A lone tyrosine, its broad ring projecting from a helix, stands out in a site otherwise rich in arginines and small residues. The site belongs to a DUF3263 domain-containing protein from Microbacterium, and the binder is a nanobody. Every structure here, and every verdict on binding, comes from computation rather than measurement.

Target sequence: MASWPAMPAPTPADLLDFERAHPRHNGSKEEKIIRELGIGPARYYQLLARVAASPEGMQHDPLTARRVRERGSRRLVA

Starting nanobody: EVQLQASGGGLVQPGGSLRLSCAASGIIFSIYLVSWYRQAPGKQREVVATILNDGLTFYQDSVEGRFTISRDMAKNTVYLQMNSLKPEDTAVYFCNALVVLGGATEYWGQGTQVTVSS

The predicted pose of the binder on its target:
């Protein structure tokens, strides 16, 4: 039985680059998340939120990171 | 600090329904998302449903169409409605809140047991 290399975990850069390229959620994005990043969509959005709040993420792509943070956090205040 | 109280677990027959609740208290105005996780014996904890602050929801493939995550903002409570339950849904369920206020901090509720058995 041949052993396949494990798909590497997405890095902060991988997650932000993917979000920049695919800003709207839809079924095509879900398929690409699974195929290209090797994780499910729920896990993707969990990781994306953490990376967008991290120093590494803000250094890599500050505009995408800001959009992710603002999309979810401040709209419920008021 | 944010405190989370999960409840609503129990024993049900296959095909049955349960609704889990995750009530948040403390300073909650910066909760970015809430997720339900589950952990079956001998298995790793896994995310089953997530609701973002803007209302967008996501589900693990194995529960989509059967589980629904929702939020009552007046009660600061997130729900997981679980329908058409199967034995493989048996697990301890946890809620998790991700708070983003300058940085990212996770808060976990205590687990609530769900058992699906004949």

Numbering runs sequentially along each chain and follows no antibody scheme. The tyrosine is target Y45, in a helical stretch running from P41 to A53. A second helical stretch, V68 to S73, leads into a tail that includes R75, L76 and V77. Each mutant is built on and compared with the template, the best design so far. All substitutions are in the binder.

## Mutant 1: L56R

L56, in CDR2, rests against target H25. How does L56R rate: helpful, harmful or neutral?

Prediction: harmful, and the template stays. The mutant has no reliable pose from which to read contacts. A long, positive side chain may be a poor neighbour for the histidine and nearby target R71.

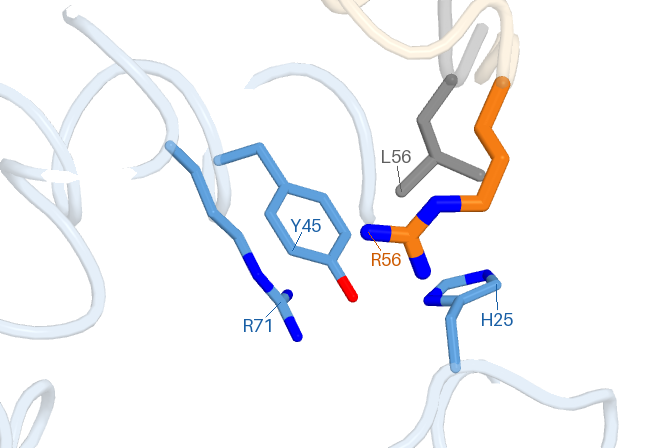
L56R with target H25, Y45 and R71, showing the old side chain in gray, the new one in orange and target residues in blue. Here and below, any dashes link polar atoms that lie close in one sampled model; the text counts only contacts that most of the models share.

## Mutant 2: F29D

F29, in CDR1, lies against V77 in the target's tail. Would F29D help or hurt the interaction?

Prediction: it helps, and the mutant becomes the template. D29 makes no consistent target contact. Elsewhere, binder T50 meets target A42, and binder E64 comes near the like-charged target E30. These contacts do not readily explain the gain, though an acid may suit the arginine-rich surroundings.

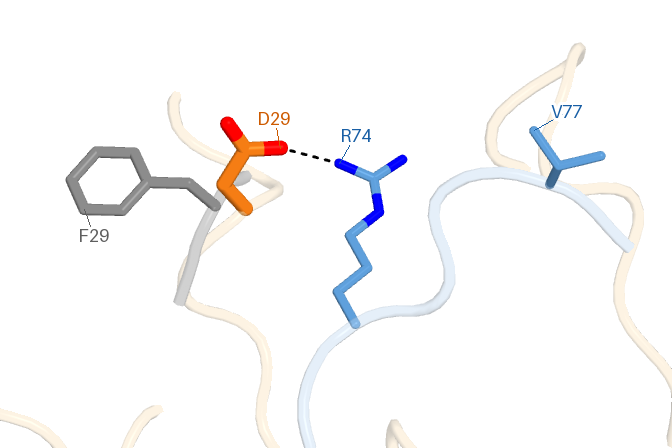
F29D with target R74 and V77.

## Mutant 3: D54E

In this template, D54 of CDR2 only grazes target R71 and R75. Does the D54E mutant outperform it at binding?

Prediction: yes, and D54E is carried forward. E54 lies along R71 and forms a salt bridge with it, probably because the extra methylene gives the acid enough reach. The pose also shifts, separating binder E64 from target E30 and binder L98 from target A49.

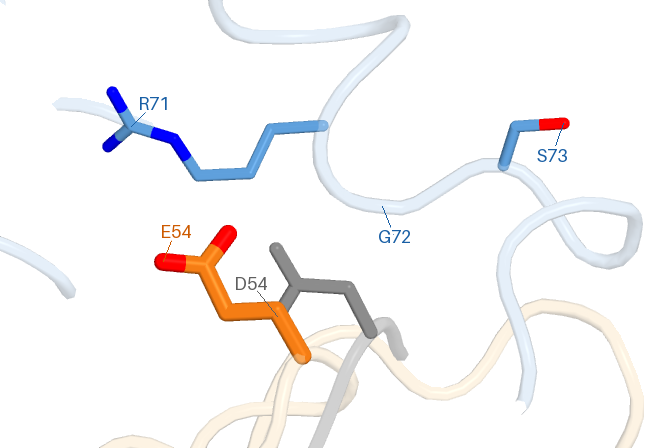
D54E with target R71, G72 and S73.

## Mutant 4: V100F

V100, in CDR3, brushes target A49 and A53. If we make V100F, do we lose affinity?

Prediction: yes, it falls sharply, and V100 stays. F100 presses against A49, A53 and R69, and binder L98 regains A49. However, the E54 salt bridge to target R71 disappears, as does a hydrogen bond from binder Y32 to the target V68 backbone. The bulky ring seems to win local contact at the expense of better interactions elsewhere.

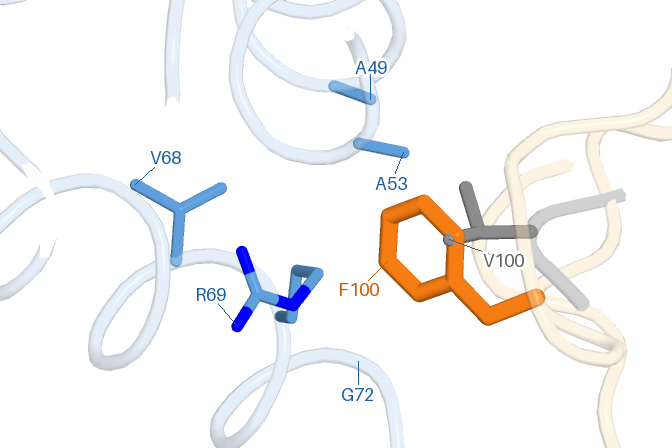
V100F with target A49, A53, V68, R69 and G72.

## Mutant 5: L52P

L52, in CDR2, sits against the ring of target Y45. Would the L52P mutant bind more weakly than the template, or more strongly?

Prediction: far more weakly, so L52 stays. No dependable pose emerges. Proline has less reach than leucine and constrains the backbone, so it may both uncover the tyrosine and distort CDR2.

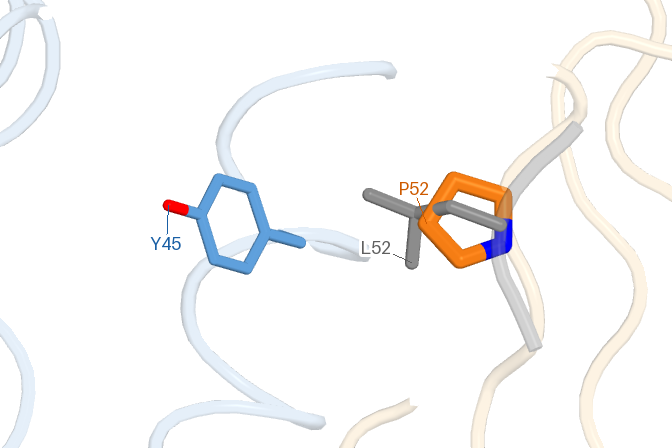
L52P with target Y45.

## Mutant 6: F58W

F58, in CDR2, nestles among target H25, E30, P41, A42 and Y45. Is F58W helpful, harmful or neutral?

Prediction: very harmful, and the template is unchanged. The model cannot place this mutant with confidence. The pocket plausibly fits a phenyl ring closely and lacks room for the larger indole.

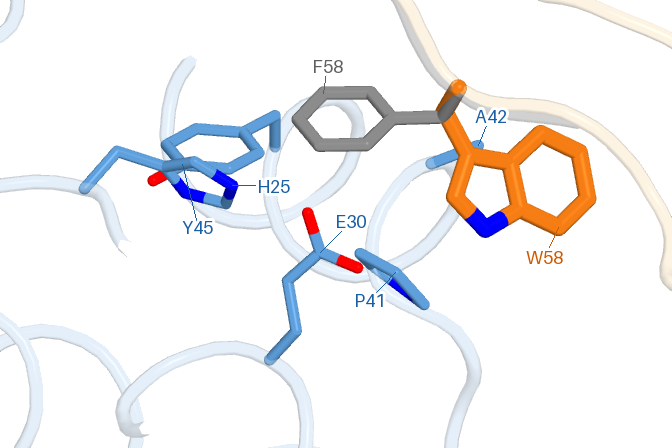
F58W laid onto the template's pose, with target H25, E30, P41, A42 and Y45.

## Mutant 7: L56V and G103S

L56 leans on target H25, while G103 in CDR3 just skims target A53. Would L56V with G103S help or hurt?

Prediction: the pair helps, and both enter the template. V56 keeps the H25 contact, and S103 still only skims A53. Binder Y32 and S35 lose their hydrogen bonds to the target V68 backbone and Q46, respectively, and binder L98 leaves target R50. The contacts do not account for the gain, and neither substitution can be credited alone.

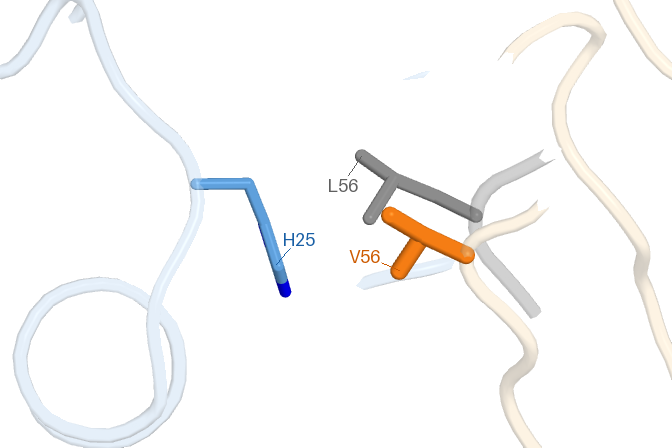
L56V with target H25.

## Mutant 8: S30F and F58Y

S30, in CDR1, has a glancing contact with target G72, and F58 fills the pocket beside target Y45. Does a mutant with S30F and F58Y outperform the template?

Prediction: no, it falls far short, and both are dropped. Its pose is uncertain. The added hydroxyl at 58 could crowd the pocket, but the new ring at 30 may also contribute.

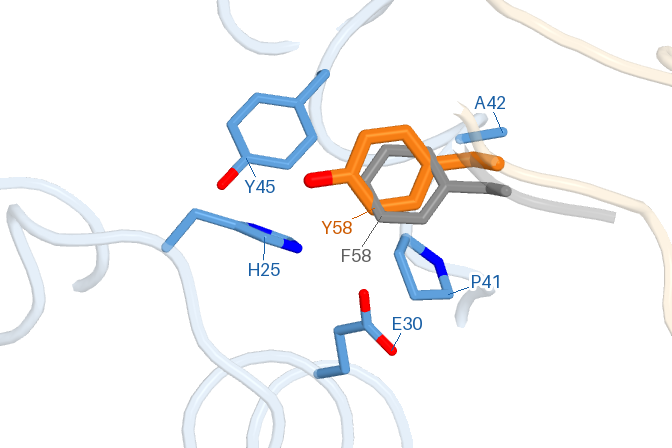
F58Y with target H25, E30, P41, A42 and Y45.

## Mutant 9: L33S and L98H

L33 in CDR1 covers target Y45 and Q46, and L98 in CDR3 also meets Q46. If we make L33S and L98H, do we lose affinity?

Prediction: yes, a great deal, so both leucines remain. The mutant finds no convincing pose. Two more polar side chains probably strip away the nonpolar cover over this helix, though their separate effects are unknown.

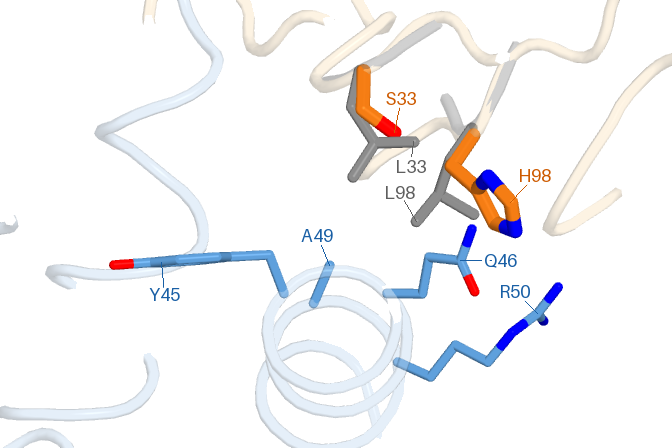
L33S and L98H laid onto the template's pose, with target Y45, Q46, A49 and R50.

## Mutant 10: Y32F

Y32, in CDR1, lies between the target's helices, against A49, V68 and G72. Would the Y32F mutant bind more weakly or more strongly?

Prediction: more strongly, making it the new template. F32 keeps those neighbours and adds target Y45. Binder N53 gains a hydrogen bond to the target R71 backbone, and binder L98 returns to A49. The tyrosine had already lost its hydrogen bond to V68, so removing the hydroxyl probably costs little and lets the ring settle into a largely nonpolar groove.

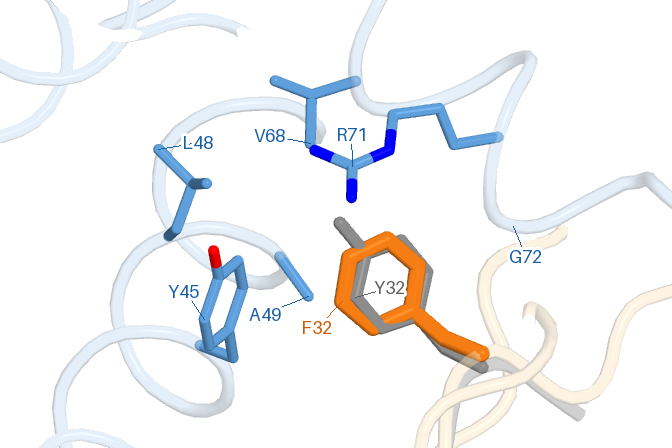
Y32F with target Y45, L48, A49, V68, R71 and G72.

## Mutant 11: V34K

V34, in CDR1, makes only faint contact with target L76. How does V34K rate: helpful, harmful or neutral?

Prediction: harmful, so V34 is retained. K34 finds no lasting partner on the target. So small a lost contact explains little. This position usually faces a nanobody's core, where a charge could unsettle the loop.

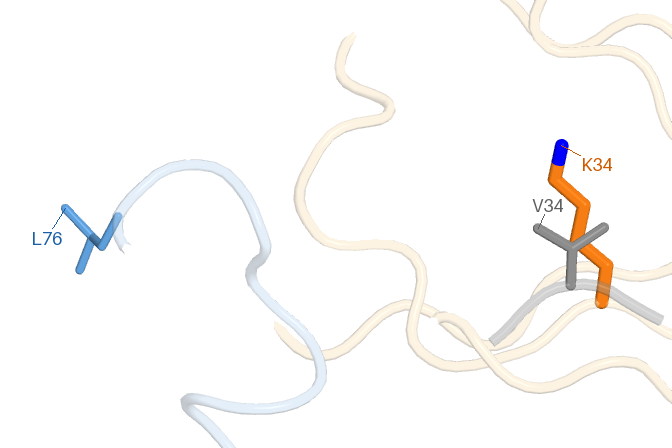
V34K with target L76.

## Mutant 12: F32M

F32 occupies the groove lined by target Y45, A49, V68 and G72. Would F32M help or hurt?

Prediction: it hurts badly, and F32 stays. M32 loses Y45 but keeps the others, and the pose moves. Binder N53 switches its hydrogen bond from the target R71 backbone to that of G72, binder S35 bonds to target Q46, and the binder's own R71 approaches the like-charged target R75. Being nonpolar is apparently not enough here, since a flexible chain lacks the ring's flat shape.

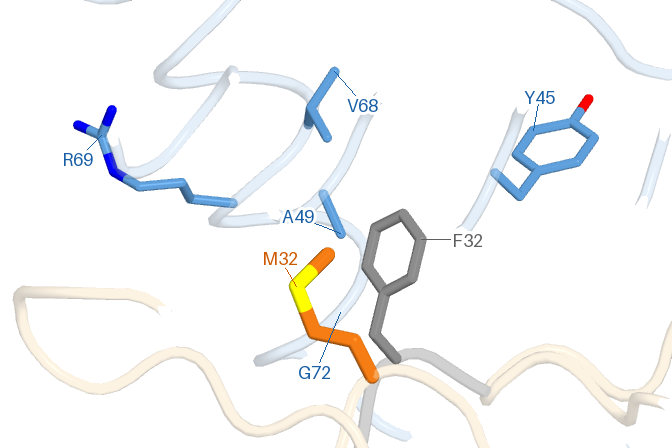
F32M with target Y45, A49, V68, R69 and G72.

## Mutant 13: S30Y

S30 lightly touches target G72 and S73. Does the S30Y mutant outperform the template?

Prediction: no, they perform about alike, and the template keeps S30. Y30 rests on S73, but this peripheral contact seems to add little. That a ring is tolerated here casts suspicion on F58Y in mutant 8, without proving it responsible.

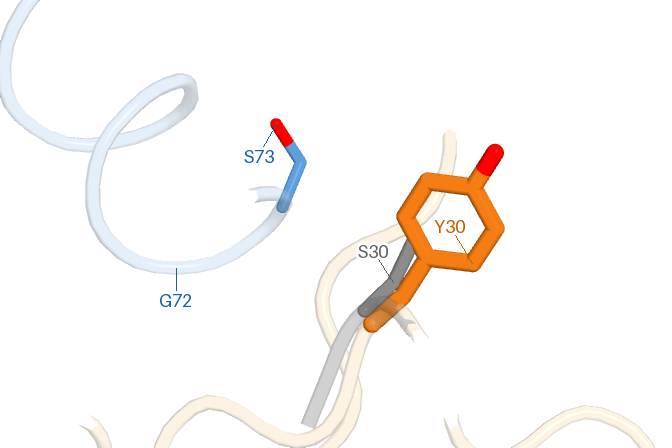
S30Y with target G72 and S73.

## Mutant 14: F32L and F58I

Both phenylalanines touch target Y45, F32 from the groove and F58 from the pocket by target H25. If we make F32L and F58I, do we lose affinity?

Prediction: yes, it drops steeply, and neither is kept. L32 loses Y45 and merely grazes the groove. I58 holds H25, P41 and Y45 but gives up E30 and A42. Binder V47 picks up A42, and binder N53 touches and hydrogen-bonds to target G72. The smaller side chains probably underfill their sites, though the blame cannot be divided.

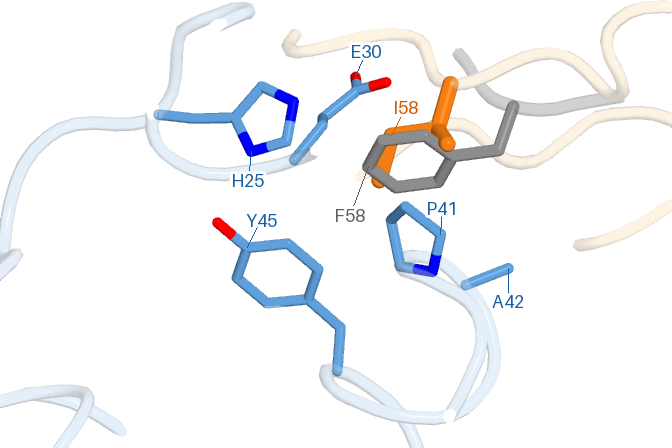
F58I with target H25, E30, P41, A42 and Y45.

## Mutant 15: I31L

I31, in CDR1, sits snugly against target L76. Would the I31L mutant bind more weakly or more strongly?

Prediction: more weakly, so I31 stays. L31 loses L76 and only brushes target G72. The two side chains are the same size, which suggests that isoleucine's branching near the backbone is what presents it to the tail.

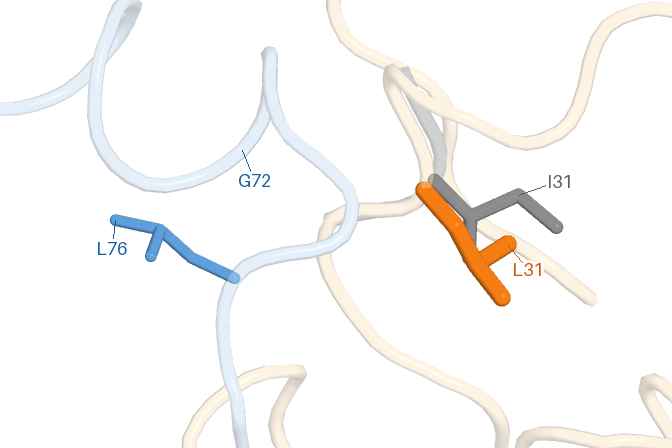
I31L with target G72 and L76.

## Mutant 16: F32N and F58Y

F32 spans the groove from target Y45 to G72, and F58 reaches target H25, E30, P41, A42 and Y45. Is F32N with F58Y helpful, harmful or neutral?

Prediction: severely harmful, and the template stands. No trustworthy pose results. Asparagine is small and polar for the groove, and the hydroxyl at 58 may again be unwelcome. Either could be the cause.

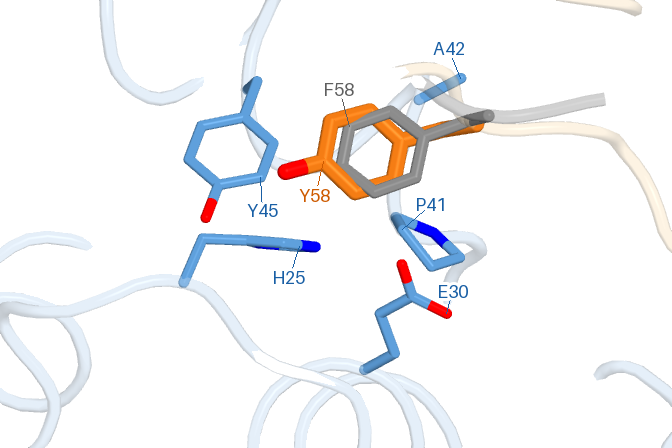
F58Y with target H25, E30, P41, A42 and Y45.

## Mutant 17: F32E

The ring of F32 contacts target Y45, A49, V68 and G72, with target R69 and R71 nearby. Would F32E help or hurt?

Prediction: it hurts greatly, and F32 remains. The model settles on no clear pose. Despite the neighbouring arginines, glutamate would probably have to bury its charge in a nonpolar groove, without replacing the ring's packing.

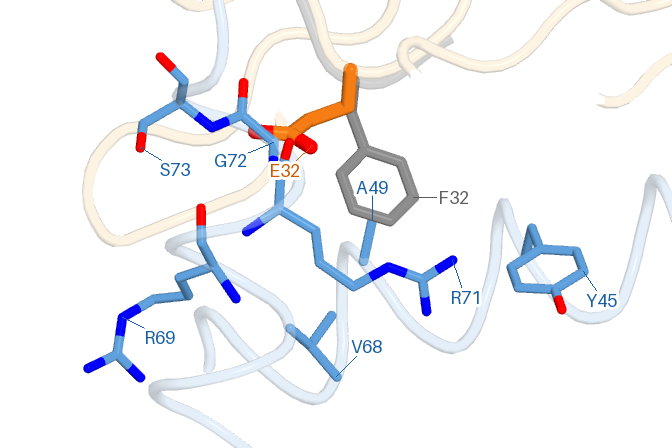
F32E laid onto the template's pose, with target Y45, A49, V68, R69, R71, G72 and S73.

## The final design

The best design is mutant 10, carrying F29D, Y32F, D54E, L56V and G103S. It is predicted to bind far better than the starting nanobody, with a confidently modelled interface in which D29 now forms a salt bridge to target R75.

Final sequence: EVQLQASGGGLVQPGGSLRLSCAASGIIDSIFLVSWYRQAPGKQREVVATILNEGVTFYQDSVEGRFTISRDMAKNTVYLQMNSLKPEDTAVYFCNALVVLGSATEYWGQGTQVTVSS

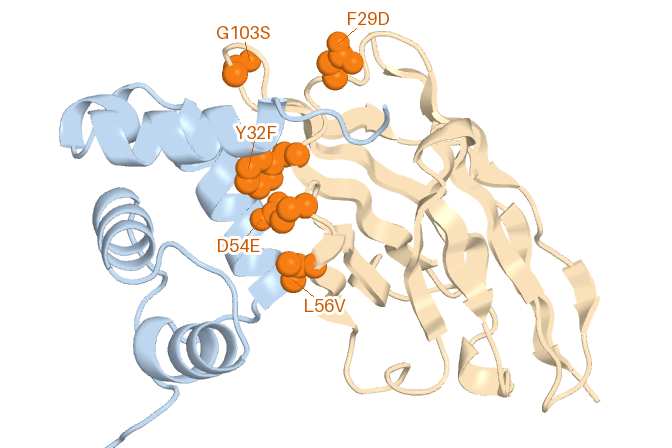
The whole final complex, with the target in pale blue, the binder in pale orange and side chains that differ from the start as orange spheres.

## What this target wants

The predictions favor a nonpolar cluster around target Y45, built from binder F32, L33, L52 and F58. Phenylalanine is the best residue tried at 32, ahead of tyrosine and far ahead of methionine or glutamate. Every mutant that replaces F58 fares far worse, although only tryptophan is tested alone. Nearby, binder V56 covers target H25, I31 meets target L76, L98 lies against target Q46 and A49, and Y37 hydrogen-bonds to Q46.

Around this core, the models favor acids that reach the target's arginines: binder D29 to R75, E54 to R71 and E106 to R50, though E106 is never varied. Binder position 30 has room for either serine or tyrosine.

The predictions argue against a charge at binder position 32, positive residues at 34 or 56, proline at 52, leucine at 31, more polar residues at 33 and 98 together, and extra bulk at 58 or 100. Added contact is worth little if it displaces the interactions already there.